# Nanobody variants against a Nitrospirales holo-[acyl-carrier-protein] synthase

The target is holo-[acyl-carrier-protein] synthase from Nitrospirales, an enzyme that attaches the phosphopantetheine arm to acyl carrier protein.

Target sequence: MIIGIGIDLVRIDRLQAIATRWEDRFLARVYTCAERDECFARATPFPALAGRFALKEAMFKALGTGWNSGISWVEVEVFTDGTGKPMIRTSGKVHELLDSKKASTIHVTASHDGDYAIGQVILTKDDCEK

The site is largely helical, with aromatic residues (W22, F26, F53, F60, W73) among charged ones (R14, R21, R25, R29, E57, K61). It also includes a strand from D8 to V10 and loop residues between G64 and S72.

The binder is a 124-residue nanobody (VHH). Both chains are numbered sequentially, without an antibody numbering scheme.

Starting sequence: QVQLQESGGGLVQAGGSLKLSCTASGLTDVFFGTGWFRQIARKKREFVASIDLIHGRTNYLDSVKGRFIISRDDAKNTLYLQMNSLKPEDTAVYYCAATERPPWALQLGGDLYWGQGTQVTVSS

A model of the two together, with the target as the first chain:
């Protein structure tokens, strides 16, 4: 059963401008060390950074009502599995919110083309609920 | 220590305009969400407008939509509220607010930095 859906669209150029102006104050606030290491290993890191930002925003939207400004960006960590498919792991208050909603699976996809990156998150729980 | 300071308040006749400014002093932090709230006498502080850093997405209280324009200058880390077509009902103390956290729920409160407020008085 779907319990939440989120989607977000991020201008790659705008994210790059902000990252260039604020450097580690922006990057360390939003991205984990592992996320930064993976993205900056690429020839063009900003499409990947924008995709991960879009996924974090999509995750917050999918969580919906009942959460507040007490969460942080790094509580949503985007990584890839052995096939290169994006995945999310959670911590802190975001993880607690997922548990309270009985979320069993986090479905993740991202893409970029031209000026934009897009991220989508769908939260599901077990259909055998009584 | 982050401090927010409003300026640009004052007395104006109905139909007039004012532009409020909000500047941060002290350590320069990244504010992912910024906005304006107001406190009308004997009422609770209410949301007026917000803008987020990454998307530039704006939100407005319905009664000010079309009359007020929020904007920010990222280079100066300064937030503005252009208030047009002012009405006596807009008389209030206006506060700027900011957050370093994801801001999509800015209007719900929480971990906000607040300014000290600036008085706007609209005479009929």
């Amino acid at each position: 059963m779907i319990i939440g859906i989120g989607i977000d669209l991020v201008r790659i150029d705008r994210l790059q401008a902000i990252a260039t102006r604020w450097e580690d104050r922006f990057l360390a606030r939003v991205y984990t060390c592992a996320e930064r290491d993976e993205c900056f290993a690429r020839a063009t890191p900003f499409p990947a950074l924008a995709g991960r930002f879009a996924l974090k925003e999509a995750m917050f939207k999918a969580l919906g009502t009942g959460w507040n400004s007490g969460i942080s960006w790094v509580e949503v960590e985007v990584f890839t599995d052995g096939t290169g498919k994006p995945m999310i792991r959670t911590s802190g208050k975001v993880h607690e919110l997922l548990d309270s909603k009985k979320a069993s699976t986090i479905h993740v996809t991202a893409s970029h083309d031209g000026d934009y990156a897009i991220g989508q998150v769908i939260l599901t729980k077990d259909d055998c609920e009584k | 220590q982050v401090q927010l300071q409003e300026s640009g308040g004052g007395l104006v006749q109905a139909g007039g305009s004012l532009k409020l400014s909000c500047t941060a002093s002290g350590l320069t932090d990244v504010f992912f969400g910024t906005g304006w709230f107001r406190q009308i006498a004997r009422k609770k502080r209410e949301f007026v407008a917000s803008i987020d850093l990454i998307h530039g997405r704006t939100n407005y209280l319905d009664s000010v939509k079309g009359r007020f324009i929020i904007s920010r200058d990222d280079a100066k880390n300064t937030l503005y509220l252009q208030m047009n077509s002012l009405k006596p009902e807009d008389t209030a103390v206006y506060y700027c607010a900011a957050t370093e956290r994801p801001p999509w729920a800015l209007q719900l409160g929480g971990d906000l930095y607040w300014g000290q407020g600036t008085q706007v008085t609209v005479s009929s």

All structures and binding effects here are computed predictions, not measurements. Replacements always refer to the binder. Each variant is built on and compared with the reference, the best design so far, and its replacements are carried forward only if it becomes the new reference.

## 1. F32K, L53I and D111N

Should F32K, L53I and D111N be adopted, the target is predicted to be held far more weakly. The variant has no reliable placement, so its contacts are unknown.

In the reference, F32 of CDR1 rests against target F26, R29, V30 and W73. L53 of CDR2 meets target I18 and hydrogen-bonds through its backbone to R14, while D111 of CDR3 only grazes the target. Putting lysine into a mostly hydrophobic patch beside an arginine is a plausible cause, but the replacements are not separated.

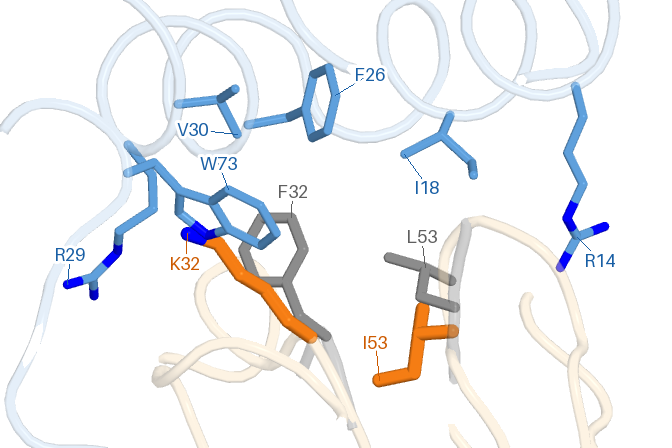
F32K and L53I laid onto the earlier design's pose near target R14, I18, F26 and W73, with old side chains gray, new ones orange and target residues blue. In every panel, a dashed line is a polar contact in that particular model; the text goes by what most predictions agree on, which may be fewer bonds.

## 2. G110L

Consider G110L. Relative to the reference, the binder's predicted affinity is raised.

G110 in CDR3 has no lasting contact with the target. Leucine reaches target N68, and the neighboring binder D111 gains a hydrogen bond to the backbone of target G70. The side chain probably adds buried surface and steadies this stretch against the target loop. This variant becomes the reference.

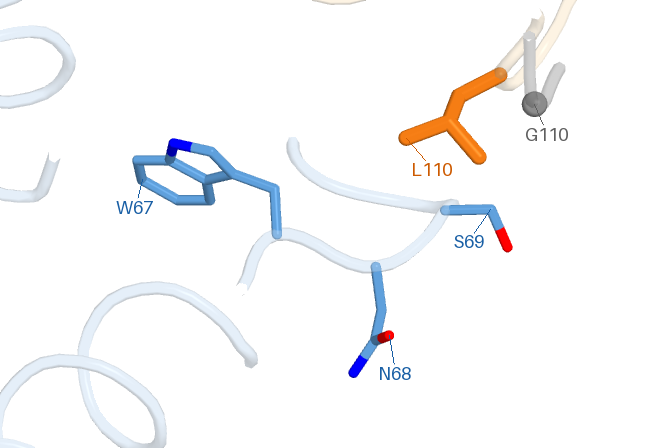
G110L with target W67, N68 and S69.

## 3. P103K

Think of P103K as a predicted downgrade to binding.

P103 in CDR3 lies against target W73, whereas lysine loses that contact and only brushes target E57. A compact, rigid ring likely suits the tryptophan surface better than a flexible, charged chain.

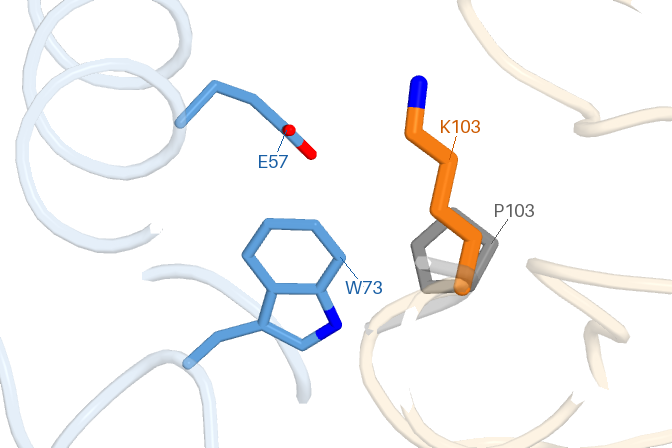
P103K with target E57 and W73.

## 4. D111T

If the binder undergoes D111T, its complex with the target is expected to form less readily.

D111 contacts target S69 and hydrogen-bonds to the backbone of G70. Threonine keeps only a faint touch on S69. The carboxylate seems to be a better partner for this loop than a short, branched side chain.

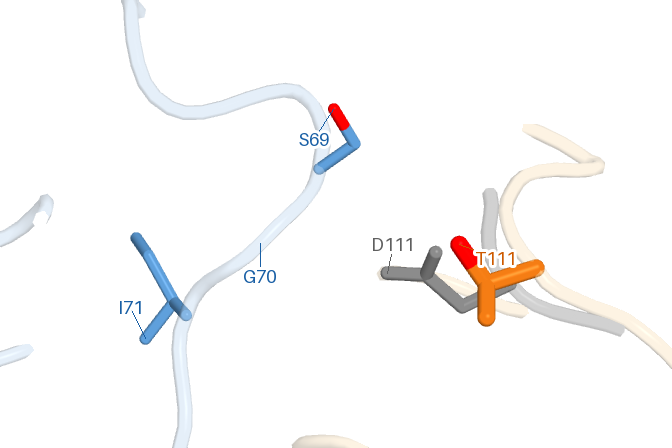
D111T with target S69, G70 and I71.

## 5. P102R

Should P102R be adopted, the modelled hold on the target is far weaker.

P102 in CDR3 sits against target F60 and W73. Arginine keeps both contacts and adds a salt bridge to target E57, but its neighbors suffer. Binder E100 loses its salt bridge to target R29, binder R101 loses its hydrogen bond to the backbone of target I71, and binder W104 leaves target F60 while picking up N68. Proline probably maintains a loop shape worth more than the new charge pair.

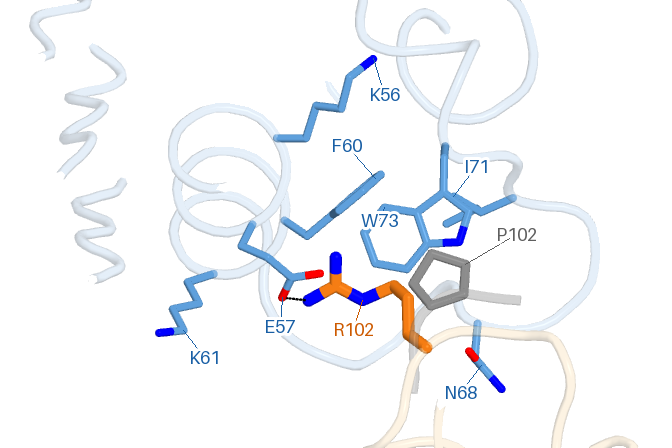
P102R with target E57, F60, N68, I71 and W73.

## 6. D29Q and P102Y

Consider D29Q with P102Y. Computed affinity falls far below that of the reference.

Binder D29 in CDR1 forms a salt bridge with target R29, which glutamine exchanges for a glancing contact with target W22. Y102 retains target F60 and W73 and hydrogen-bonds to E57. However, binder R101 loses its contact with target G70 and its bond to I71, and framework A75 loses its backbone bond to target R21. Either the missing charge or a reshaped CDR3 could be responsible.

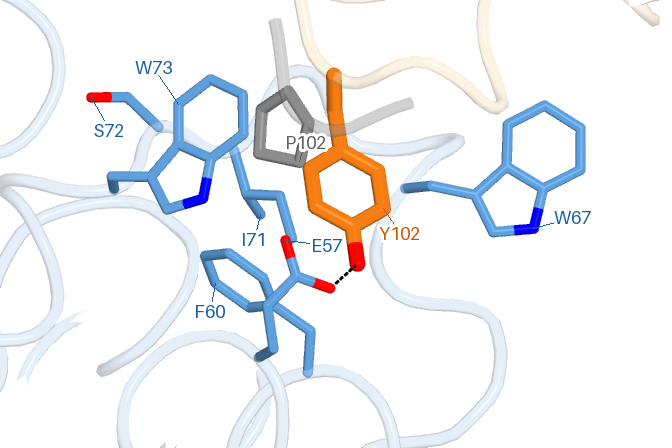
P102Y with target E57, F60, I71 and W73.

## 7. H55Y and P103M

Think of H55Y with P103M as a large downgrade to predicted binding. No dependable pose emerges.

H55 in CDR2 normally sits against target D8 and E57, hydrogen-bonding to D8 and the backbone of L9. Tyrosine may be too long to reproduce that arrangement. Methionine also removes the proline beside target W73, a change that is costly with lysine, so neither replacement can be singled out.

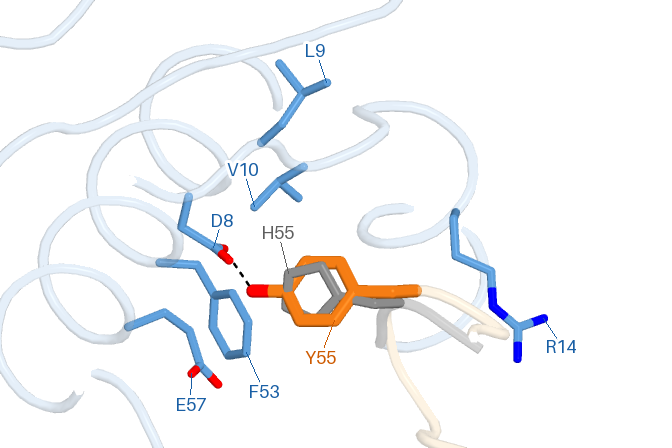
H55Y with target D8, L9, F53 and E57.

## 8. G56L and W104R

If the binder undergoes G56L and W104R, the complex is predicted to form more readily.

In CDR2, L56 reaches target R14, where glycine makes no steady contact. In CDR3, W104 lies against target F60 and W67. Arginine gives up F60, keeps W67 and hydrogen-bonds to the backbone of target G64. Binder P102 and L108 also gain contact with W67.

Arginine may suit this spot because it can both lie along a ring and donate hydrogen bonds, though this variant cannot divide the credit. The gain comes despite framework R72 approaching the like-charged target R14 and binder A75 losing its bond to target R21. Both replacements enter the reference.

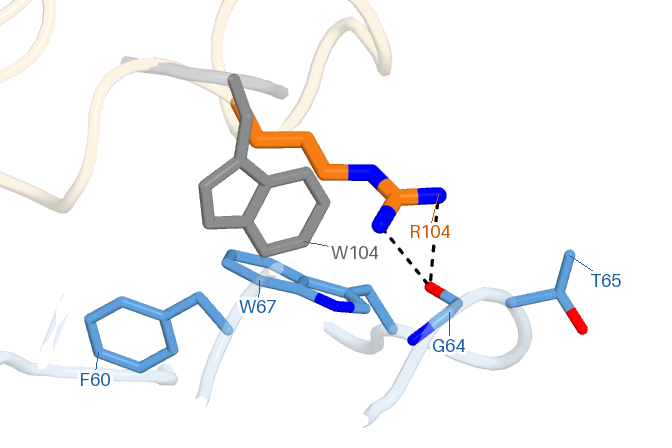
W104R with target F60, G64, T65 and W67.

## 9. P102K

Should P102K be adopted, the target is expected to be held more weakly.

Proline now contacts target F60, W67, S72 and W73. Lysine keeps F60 and W73, adds I71 and forms a salt bridge with E57, but loses W67 and S72. Binder R101 loses its bond to the backbone of target G70, and binder E100 trades its salt bridge with target R29 for a backbone hydrogen bond. As with arginine and tyrosine, reaching E57 appears to unsettle the surrounding loop.

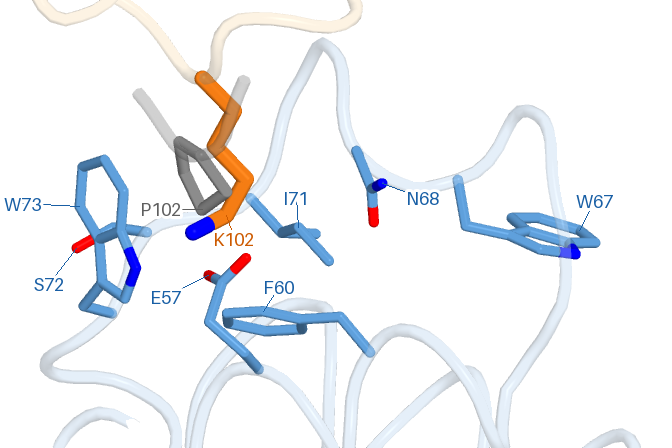
P102K with target E57, F60, W67, I71, S72 and W73.

## 10. D29E

Consider D29E. Predicted affinity is neither appreciably raised nor lowered.

Both acids form the salt bridge with target R29, whose flexible side chain presumably accommodates the extra methylene. The reference keeps D29.

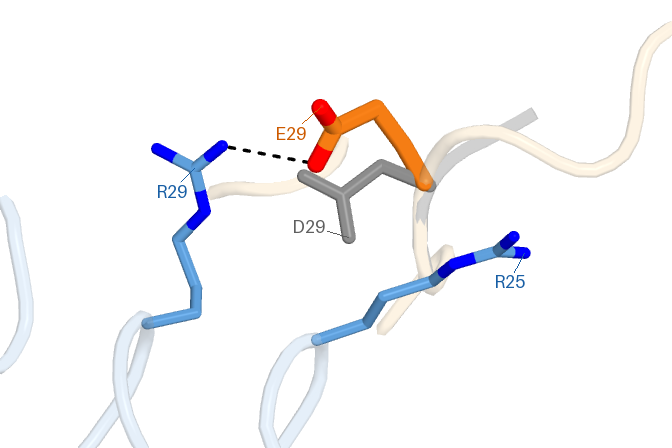
D29E with target R25 and R29.

## 11. E100S

Think of E100S as roughly neutral for modelled binding.

Serine gives up the salt bridge from CDR3 to target R29 but still touches that residue, and its backbone hydrogen-bonds to target W73. Binder P102 also gains target I71. Either these contacts compensate or the salt bridge contributes little. The reference keeps E100.

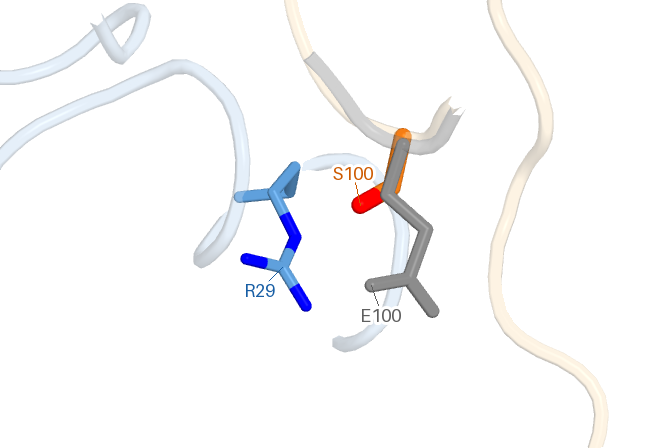
E100S with target R29.

## 12. L53Q, I54F and L108G

If the binder undergoes L53Q, I54F and L108G, the complex is predicted to form far less readily.

The CDR2 contacts at these positions look unchanged: Q53 still meets target R14 and I18, and F54 occupies isoleucine's place against target I18, F26 and F53. G108, however, loses leucine's contact with target W67. Binder P102 also leaves W67, binder R104 loses its bond to target G64, and binder R57 loses a salt bridge to target D8. A looser grip around W67 and crowding by phenylalanine are both possible explanations.

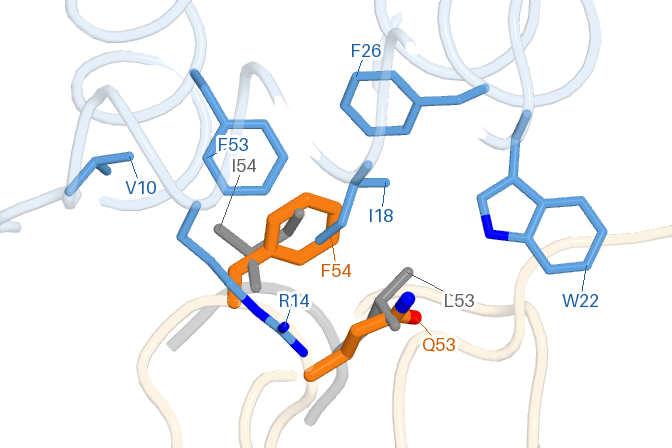
I54F and L53Q with target R14, I18, F26 and F53.

## 13. F31P, R101K and L110A

Should F31P, R101K and L110A be adopted, the computed hold on the target weakens.

P31 gains a contact with target W22 that phenylalanine lacks, as does binder L27, and framework N77 bonds to target R21. In CDR3, lysine loses arginine's hydrogen bonds to the backbone of target G70 and I71, and alanine loses leucine's contacts with target W67 and N68. Binder P102 leaves target F60, and the binder E100 salt bridge breaks. The CDR3 losses likely outweigh the gains, consistent with the earlier benefit of L110.

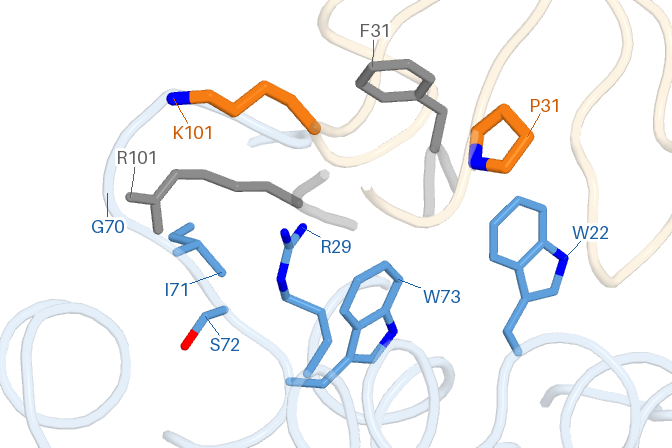
R101K and F31P with target W22, R29, G70 and I71.

## 14. E100K

Consider E100K. Expected affinity stays about level with the reference.

Lysine still lies against target R29, but now places a like charge where there was a salt bridge. Binder R101 also loses its bond to target I71. These contacts do not explain the neutral result, although with E100S it suggests that charge matters little at this position.

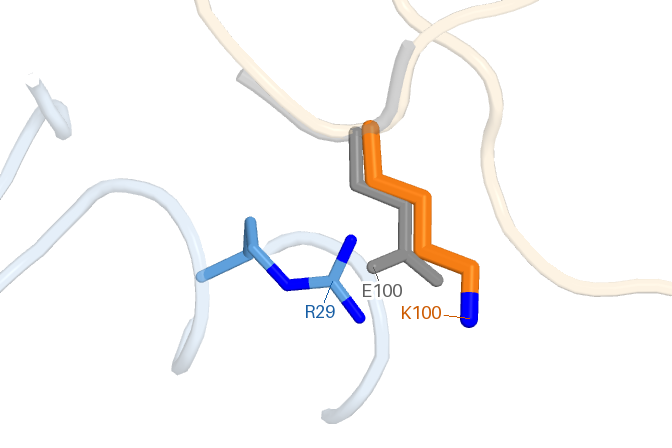
E100K with target R29.

## 15. T28D

Think of T28D as making little difference to predicted binding.

T28 in CDR1 hydrogen-bonds through its backbone to target R25. Aspartate only skims R25 and forms no salt bridge. The original bond seems dispensable, and an acid near an arginine does not necessarily pair with it.

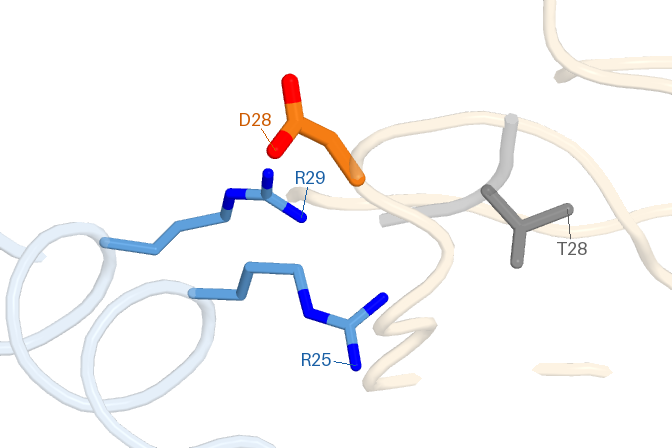
T28D with target R25 and R29.

## 16. T28P, F32S and R101D

If the binder undergoes T28P, F32S and R101D, the complex is expected to form far less readily. Its placement is too uncertain to assign contacts.

Proline constrains the CDR1 backbone beside target R25. Serine removes the hydrophobic bulk against target F26, V30 and W73, and aspartate replaces the arginine that bonds to target G70 and I71. Disturbing both loops at once probably explains the size of the loss, with individual shares unknown.

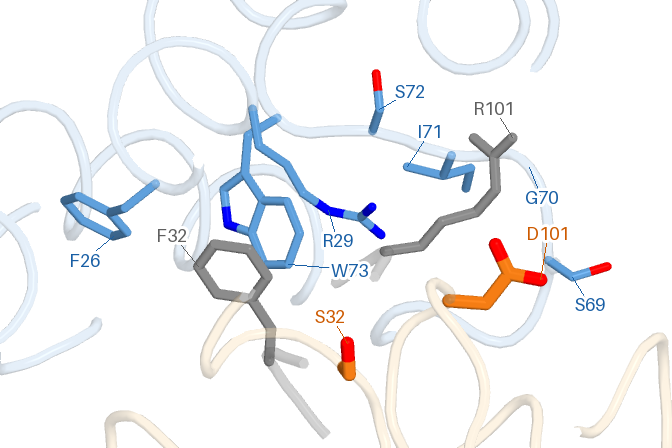
R101D and F32S with target F26, R29, G70, I71 and W73.

## 17. D29E, L56G and E100S

Should D29E, L56G and E100S be adopted, the target is predicted to be held about as tightly.

E29 keeps the salt bridge to target R29, while S100 exchanges glutamate's contacts with R29 for a backbone bond to target W73. G56 loses leucine's contact with target R14. Since D29E and E100S are each neutral alone, L56 appears to add little, which points to W104R as the likelier source of the gain in variant 8.

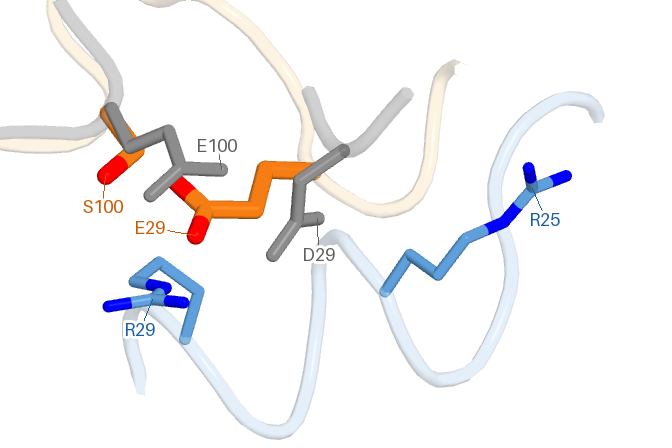
E100S and D29E with target R25 and R29.

## 18. D29E, F32L and E100S

Consider D29E, F32L and E100S together. Relative to the reference, modelled affinity is raised.

L32 keeps phenylalanine's contacts with target F26, V30 and W73, drops R29 and reaches F53. E29 preserves its salt bridge, and S100 replaces glutamate's with hydrogen bonds to target R29 and, through its backbone, W73. Binder L27 gains target W22, and binder V30 forms a backbone-to-backbone hydrogen bond with target R25.

D29E and E100S are neutral in the earlier variants, so F32L is the likeliest contributor, although it is not tested alone. The smaller side chain may let CDR1 settle closer to the target. This variant becomes the reference.

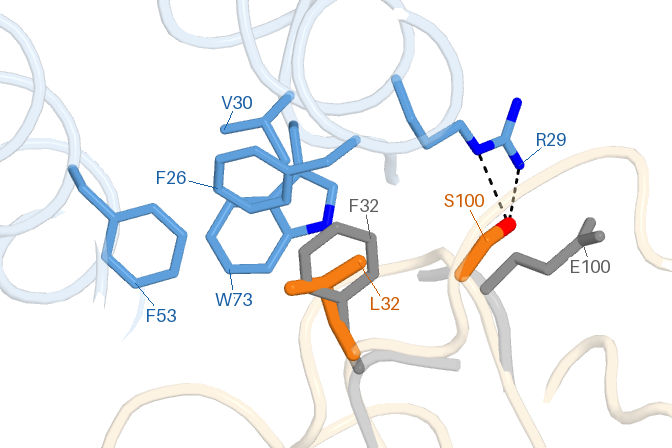
F32L and E100S with target F26, R29, V30, F53 and W73.

## What the target wants from a binder

Variant 18 is the best design overall, carrying D29E, F32L, G56L, E100S, W104R and G110L. It is predicted to bind far better than the starting nanobody, with a confidently modelled interface.

Final sequence: QVQLQESGGGLVQAGGSLKLSCTASGLTEVFLGTGWFRQIARKKREFVASIDLIHLRTNYLDSVKGRFIISRDDAKNTLYLQMNSLKPEDTAVYYCAATSRPPRALQLGLDLYWGQGTQVTVSS

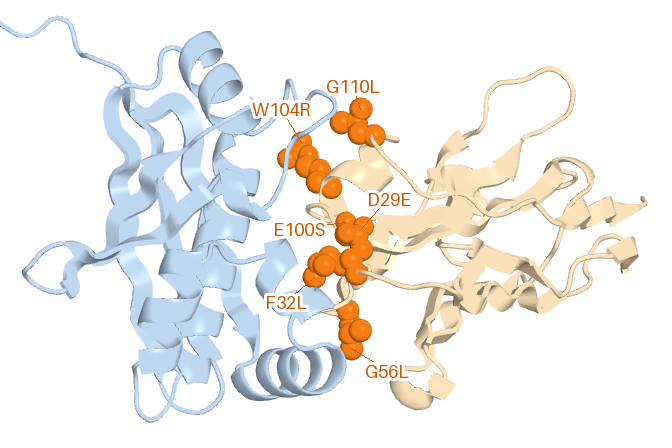
The final complex, with the target pale blue, the binder pale orange and side chains that differ from the start as orange spheres.

The predictions favor medium-sized hydrophobic side chains against the aromatic helical surface, with binder V30, L32 and I54 sharing target F26 and its neighbors. Binder H55 supplies hydrogen bonds to the target strand, and an acid of either length at binder position 29 pairs with target R29.

In CDR3, they favor prolines at 102 and 103 against target W73, and leucines at 108 and 110 against target W67. Binder R101, R104 and D111 provide hydrogen bonds to the backbone of the target loop. Support is firmest for P102, P103, L110 and D111, which are tested individually. Binder positions 28 and 100, and probably 56, are more tolerant.

The predictions argue against trading either proline for a long charged side chain, even when it gains a salt bridge to target E57. Variants with a polar residue at binder position 32, added bulk at 54 or 55, or a trimmed leucine at 108 or 110 also fare poorly, though always alongside other replacements. Overall, a close hydrophobic fit and a well-held CDR3 appear to matter more than additional charge pairs.